Client: The target is a VapC family toxin from a type II toxin-antitoxin system of Paenibacillus, and the starting design is a 65-residue minibinder.

Target: MSRNKVVIDTNIWLYVVAGVPSAVRYLTQLLEQQETDMYYSAVTYIEIYSYSNLDNEKRRVFDQLLSIGKIVEVNEQISRVAADLRAARKKETDKNLKLADACVAATALIQSAVLITNDIDDFKNIEQLKCLNPIDPTELNG

Starting design: MKFSDEEFEELKELFDELIEYAKKVGNPKLVIFFLALFVAAVENPDNIELYLQLFKRLKRRLRKK

How does it sit?

Consultant: All structures and binding effects here are computed, not measured. The binder's second helix lays Phe33 against target Val16, Val24, Leu27, Thr28, Leu31 and Leu65. Its third helix runs past target Gly19, Pro21 and Val24, and its Arg61 forms a salt bridge with target Glu32.

Client: The first step gives the binder glutamine in place of Ile32, serine in place of Phe34 and leucine in place of Lys65.

Consultant: That is a much poorer predicted binder. Gln32 only grazes target Gln64 and Ile68, where isoleucine nestled, and Ser34 gives up target Thr28. Lost nonpolar contact is a likely cause.

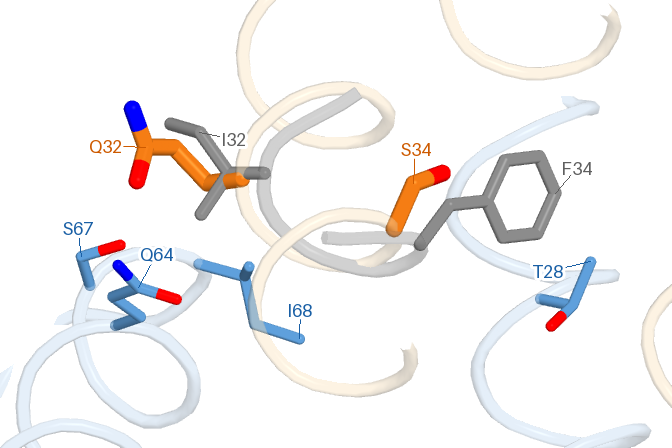
Glutamine in place of Ile32 and serine in place of Phe34 near target Thr28, Gln64 and Ile68, with old side chains gray, new ones orange and target residues blue. These views use one predicted model apiece and draw its polar contacts as dashes; the text counts only contacts that most of the models share.

Client: What about leucine in place of Glu43 and phenylalanine in place of Tyr51?

Consultant: The pair comes out ahead in the prediction and is kept. Leu43 removes a negative charge beside target Glu57 and also reaches target Lys58. Phe51 trades a hydrogen bond to target Val17's backbone for contact with target Ala18. Relieved repulsion may help, though neither mutation is isolated.

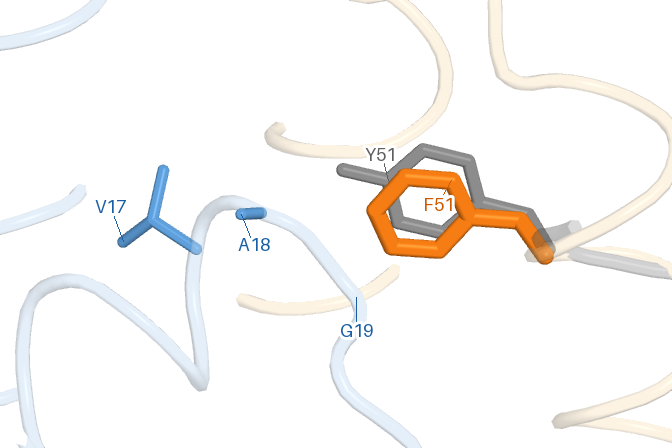
Phenylalanine in place of Tyr51, by target Val17, Ala18 and Gly19.

Client: Threonine in place of Ile32, valine in place of Ala36, histidine in place of Leu54 and lysine in place of Arg61?

Consultant: The calculation disfavors them against the best design so far. Lys61 pairs with target Glu32, but His54 leaves target Gly19 and Pro21, and binder Leu50 and Leu58 also lose contacts. The third helix may sit less snugly.

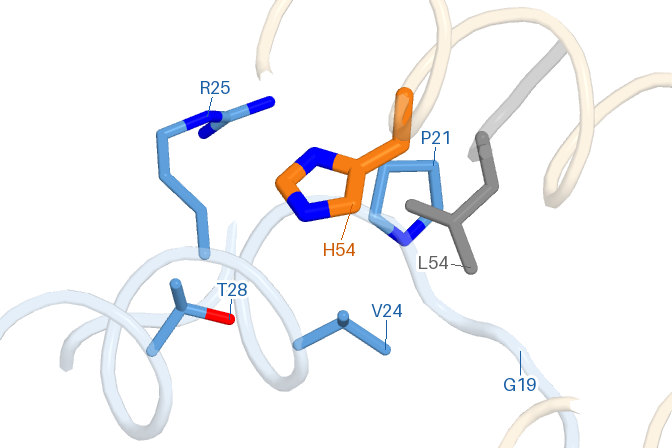
Histidine in place of Leu54, with target Gly19, Pro21, Val24 and Arg25.

Client: Tyrosine in place of Asn27, glutamine in place of Ile32, serine in place of Phe51 and lysine in place of Leu62?

Consultant: These fall far behind in the prediction. Tyr27 loses the hydrogen bond to target Leu31's backbone, and Ser51 abandons target Ala18 and Gly19. New bonds from Gln32 to target Gln64 and from Lys62 to target Glu32 apparently cannot compensate.

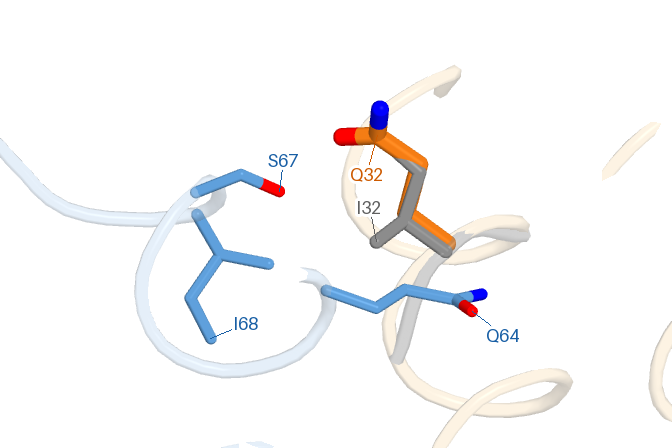
Glutamine in place of Ile32, beside target Gln64, Ser67 and Ile68.

Client: Tyrosine in place of Leu62, alone?

Consultant: Predicted binding is essentially unchanged, so it is not kept. Tyrosine hydrogen-bonds to target Glu32, which leucine only brushed, but binder Leu58 loses target Val24, perhaps offsetting that.

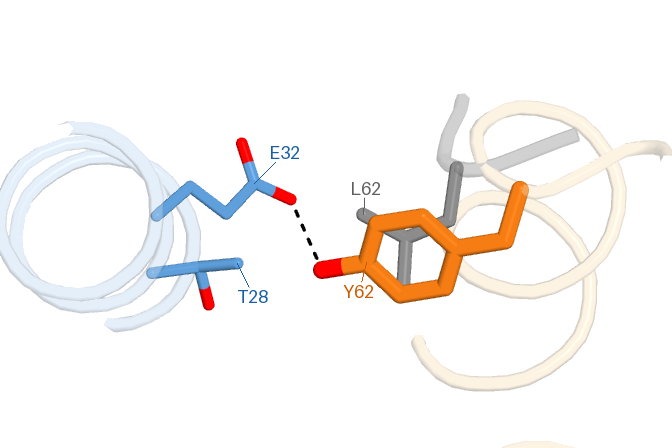
Tyrosine in place of Leu62, near target Thr28 and Glu32.

Client: Lysine in place of Asn47?

Consultant: This is predicted to improve binding and carries forward. Asparagine scarcely reached target Ala18, whereas lysine hydrogen-bonds to its backbone. A long side chain ending in a hydrogen-bond donor seems to suit this spot.

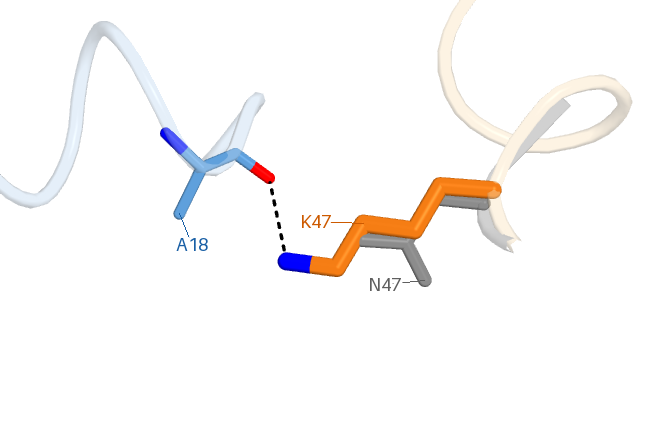
Lysine in place of Asn47, beside target Ala18.

Client: Glutamine in place of Leu35, tyrosine in place of both Leu37 and Val39, and methionine in place of Lys47?

Consultant: The result is a poorer predicted binder. Tyr37 bonds to the backbone of target Val16 and Gly19, but Tyr39 largely lets go of target Val61. Methionine's side chain cannot donate lysine's hydrogen bond to target Ala18, which may contribute.

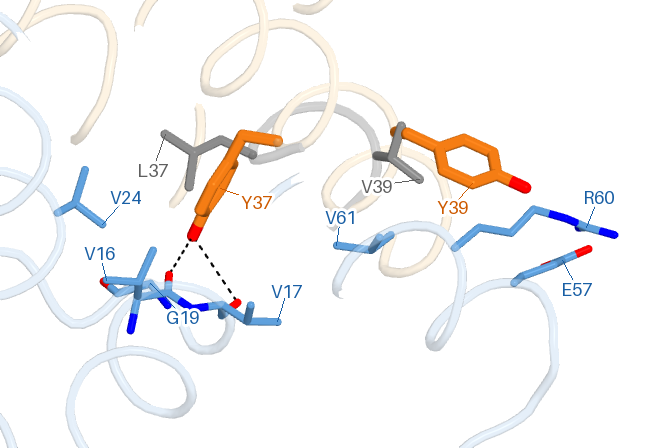
Tyrosine in place of Leu37 and Val39, with target Val16, Gly19, Val24 and Val61.

Client: Histidine in place of Leu35, glycine in place of Val39 and tyrosine in place of Leu62?

Consultant: The calculation favors this set, now the best design so far. His35 stays peripheral, and Tyr62 again bonds to target Glu32. Gly39 mostly releases target Val61, which binder Leu43 picks up, while binder Asn44 bonds to target Val17's backbone. Tyrosine alone made no difference earlier, so the second helix may be settling better.

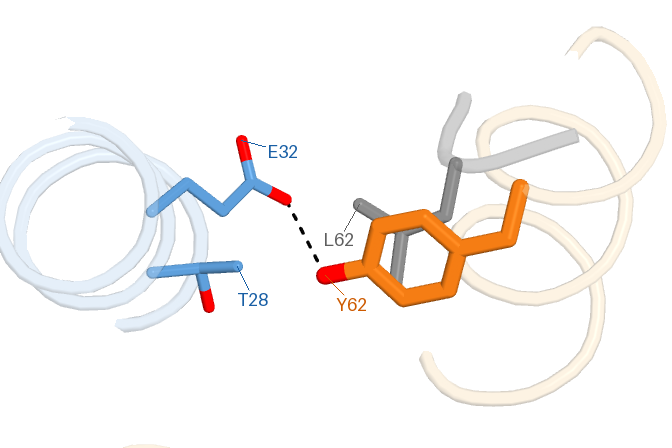
Tyrosine in place of Leu62, with target Thr28 and Glu32.

Client: Threonine in place of Ile32, valine in place of Ala36, phenylalanine in place of Leu50 and histidine in place of Leu54?

Consultant: This is a better predicted binder, and all four are kept. Thr32 and Val36 preserve the old contacts. Phe50 rests against target Pro21 and Val24, and His54 hydrogen-bonds to target Thr28. Three of these mutations appeared in a disfavored step, so their value seems to depend on their surroundings, possibly on Phe50 covering target Pro21 as histidine leaves it.

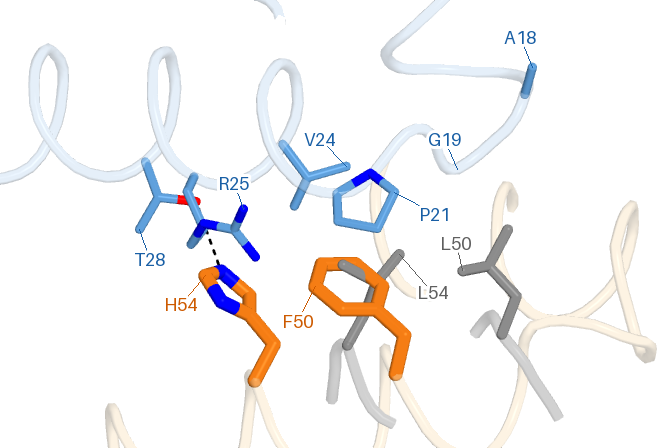
Histidine in place of Leu54 and phenylalanine in place of Leu50, with target Pro21, Val24, Arg25 and Thr28.

Client: Leucine in place of Lys47?

Consultant: It is predicted to impair binding severely. Leucine touches target Ala18 and Gly19, but the backbone hydrogen bond disappears, as does binder Asn44's bond to target Val17. Nonpolar contact seems a poor substitute here.

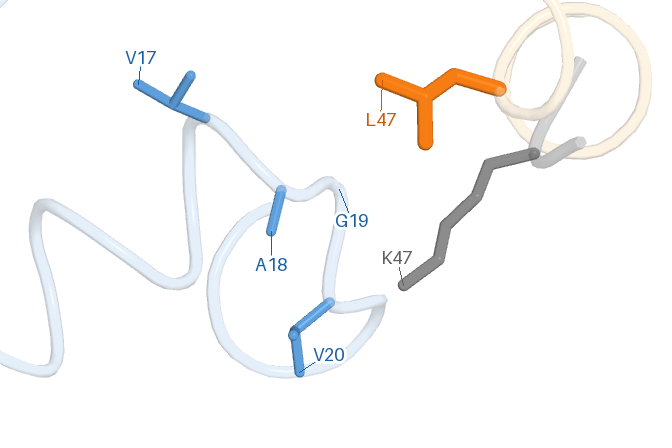
Leucine in place of Lys47, by target Ala18 and Gly19.

Client: Arginine in place of Lys47 and tyrosine in place of Arg61?

Consultant: They come out about level in the prediction and are not adopted. Arg47 bonds to the backbone of target Ala18 and Gly19, while Tyr61 forfeits the salt bridge to target Glu32. These effects may cancel, or both may be small.

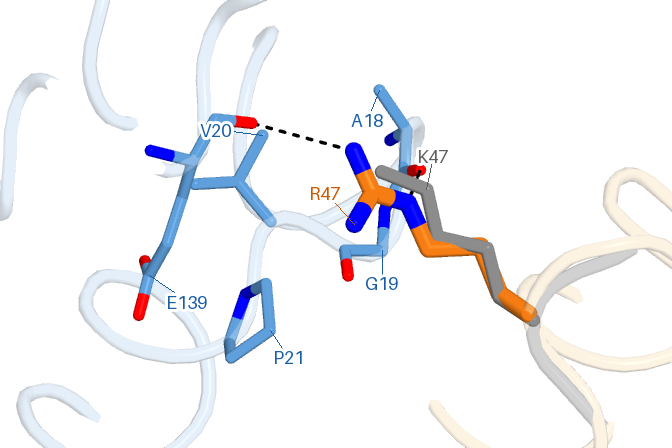
Arginine in place of Lys47, near target Ala18 and Gly19.

Client: Leucine in place of Gly26, phenylalanine in place of Thr32 and asparagine in place of Tyr62?

Consultant: This step is disfavored by the calculation. Leu26 finds no lasting partner, Phe32 keeps target Ile68 but loses target Gln64, and Asn62 seems too short to bond with target Glu32.

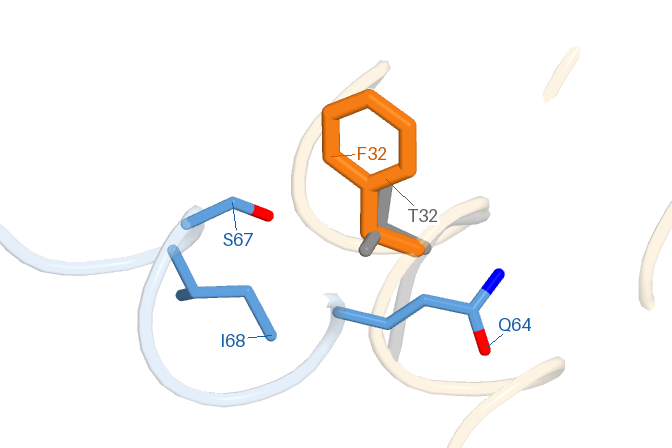
Phenylalanine in place of Thr32, with target Gln64 and Ile68.

Client: Threonine in place of Phe33?

Consultant: That makes a poorer predicted binder. The ring spanned target Val16, Leu27, Thr28, Leu31, Leu65 and Ile68, and threonine retains only Leu31. Binder Asn27 and Lys29 also lose their bonds to the target's backbone, suggesting that the ring anchors its neighbors.

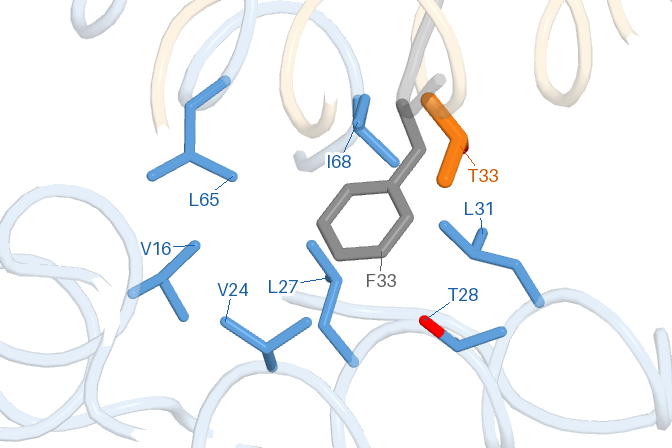
Threonine in place of Phe33, amid target Val16, Leu27, Leu31, Leu65 and Ile68.

Client: Aspartate in place of Val36, arginine in place of Leu58 and asparagine in place of Arg61?

Consultant: The calculation strongly disfavors them. Arg58 takes over the salt bridge to target Glu32 from position 61, but binder His54 loses its bond to target Thr28. Asp36 puts a charge against nonpolar target Val61 and Leu65, which is probably costly.

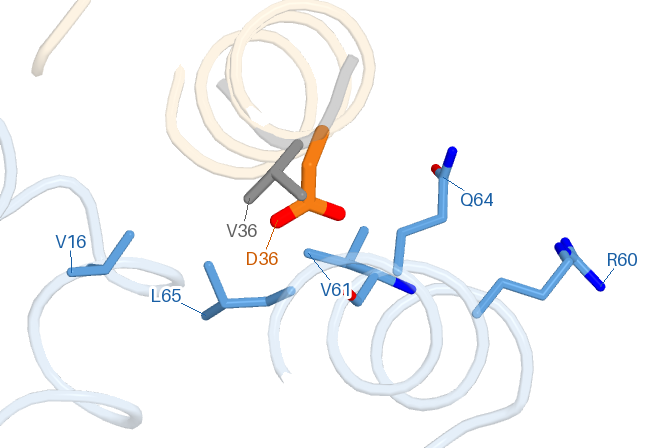
Aspartate in place of Val36, against target Val61, Gln64 and Leu65.

Client: Arginine in place of Lys47, leucine in place of Phe51 and tryptophan in place of Arg61?

Consultant: This comes out far behind in the prediction. Arg47 now bonds to target Glu139's backbone instead of Ala18's, Leu51 shifts from target Gly19 to Val24, and Trp61 loses the salt bridge. Binder Asn44 also lets go, so the binder's loop may be displaced.

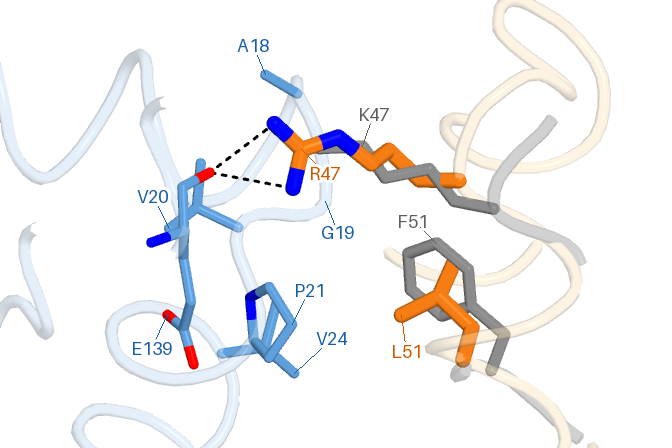
Arginine in place of Lys47 and leucine in place of Phe51, with target Ala18, Gly19, Val24 and Glu139.

Client: Asparagine in place of Lys29, valine in place of Phe33 and alanine in place of Leu37?

Consultant: Together they are predicted to impair binding. Asn29 loses the bond to target Ile68's backbone, Val33 reaches only target Leu27 and Leu31, and Ala37 falls short of target Val24. Smaller side chains seem to leave this nonpolar patch underfilled.

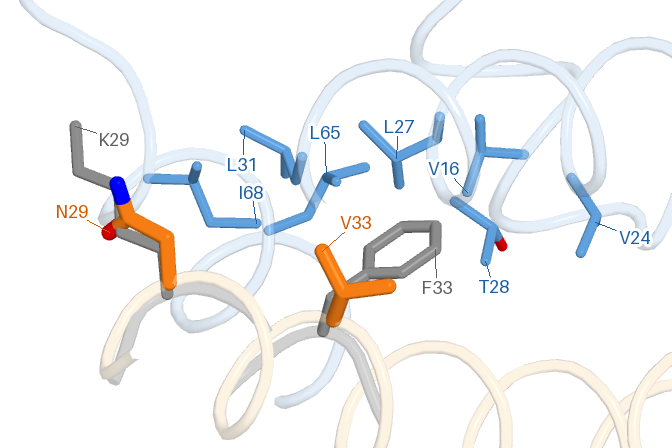
Valine in place of Phe33 and asparagine in place of Lys29, with target Leu27, Leu31 and Ile68.

Client: Lysine in place of Phe8, serine in place of Ala40 and glutamine in place of Lys47?

Consultant: The design falls behind in the prediction. Ser40 adds bonds to the backbone of target Val16 and Val17, but Gln47 loses the bond to target Ala18. Position 8 lies off the interface, so contacts cannot explain any part it plays.

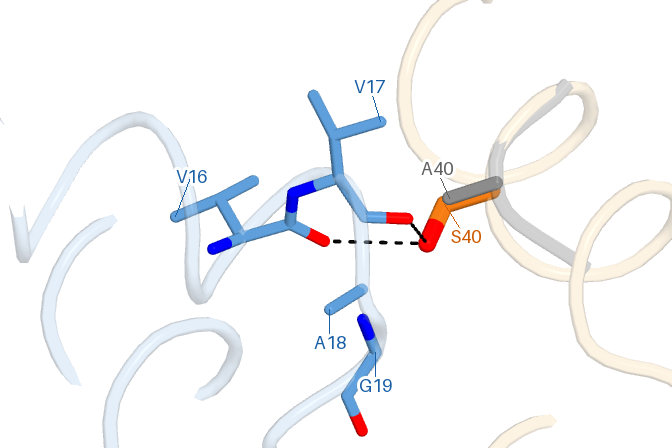
Serine in place of Ala40, beside target Val16 and Val17.

Client: Threonine in place of Leu30 and methionine in place of Phe33?

Consultant: These are disfavored by the calculation. Thr30 leaves target Leu31 and Glu32, and Met33 holds only target Thr28 and Leu31. Although nonpolar, methionine apparently cannot match the ring's breadth.

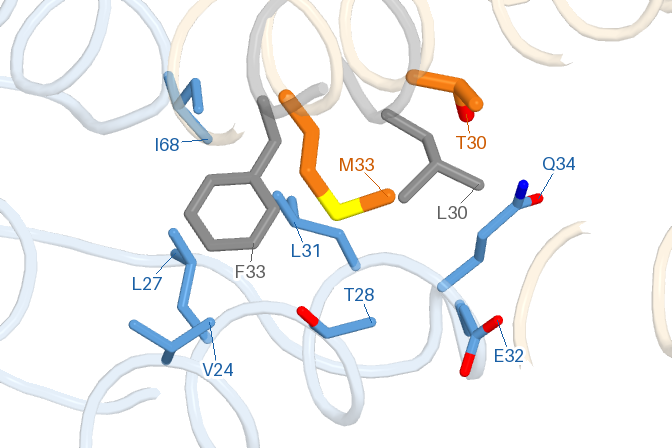
Methionine in place of Phe33 and threonine in place of Leu30, with target Thr28, Leu31 and Glu32.

Client: Histidine in place of Asn27, proline in place of Phe33 and threonine in place of Phe50?

Consultant: That is a far poorer predicted binder. His27 loses the bond to target Leu31, Pro33 touches Leu31 alone, and Thr50 gives up target Val24. Proline may also distort the helix.

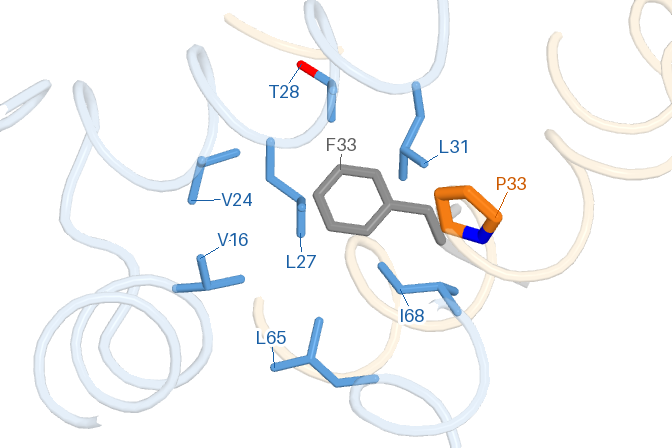
Proline in place of Phe33, among target Val16, Leu27, Leu31 and Leu65.

Client: Which design is best overall?

Consultant: The one from the ninth step, a far better predicted binder than the start, with a confidently modelled interface. It has gained Thr32, His35, Val36, Gly39, Leu43, Lys47, Phe50, Phe51, His54 and Tyr62.

Final design: MKFSDEEFEELKELFDELIEYAKKVGNPKLVTFFHVLFGAAVLNPDKIEFFLQHFKRLKRRYRKK

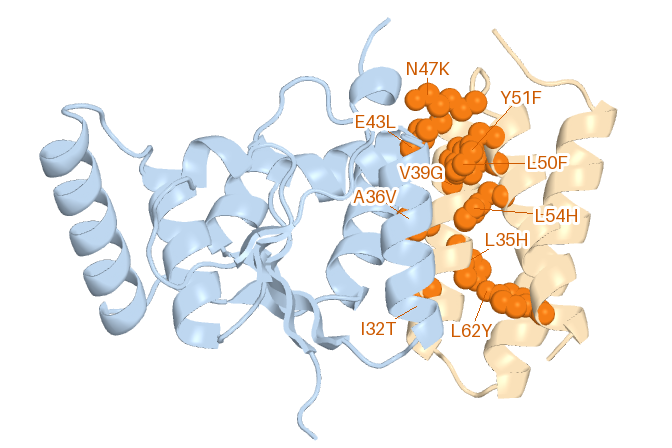
The final complex, with the target pale blue, the binder pale orange and side chains that differ from the start as orange spheres.

Client: What does this target want from a binder?

Consultant: The predictions favor phenylalanine at binder position 33, filling the nonpolar patch around target Leu27, Leu31 and Leu65, and a long hydrogen-bond donor such as lysine at 47, reaching target Ala18's backbone. Single mutations support both.

On less direct evidence, they favor compact, uncharged side chains at binder positions 32 and 36, leucine at 43, and aromatic rings at 50 and 51 along target Gly19 to Val24. In the favored design, binder Asn27, Lys29 and Asn44 bond to the target's backbone, His54 to target Thr28, and Arg61 and Tyr62 to target Glu32.

The predictions argue against shrinking binder Phe33 or putting a nonpolar side chain at 47 and, more tentatively, against glutamine at 32 or acidic residues at 36 and 43.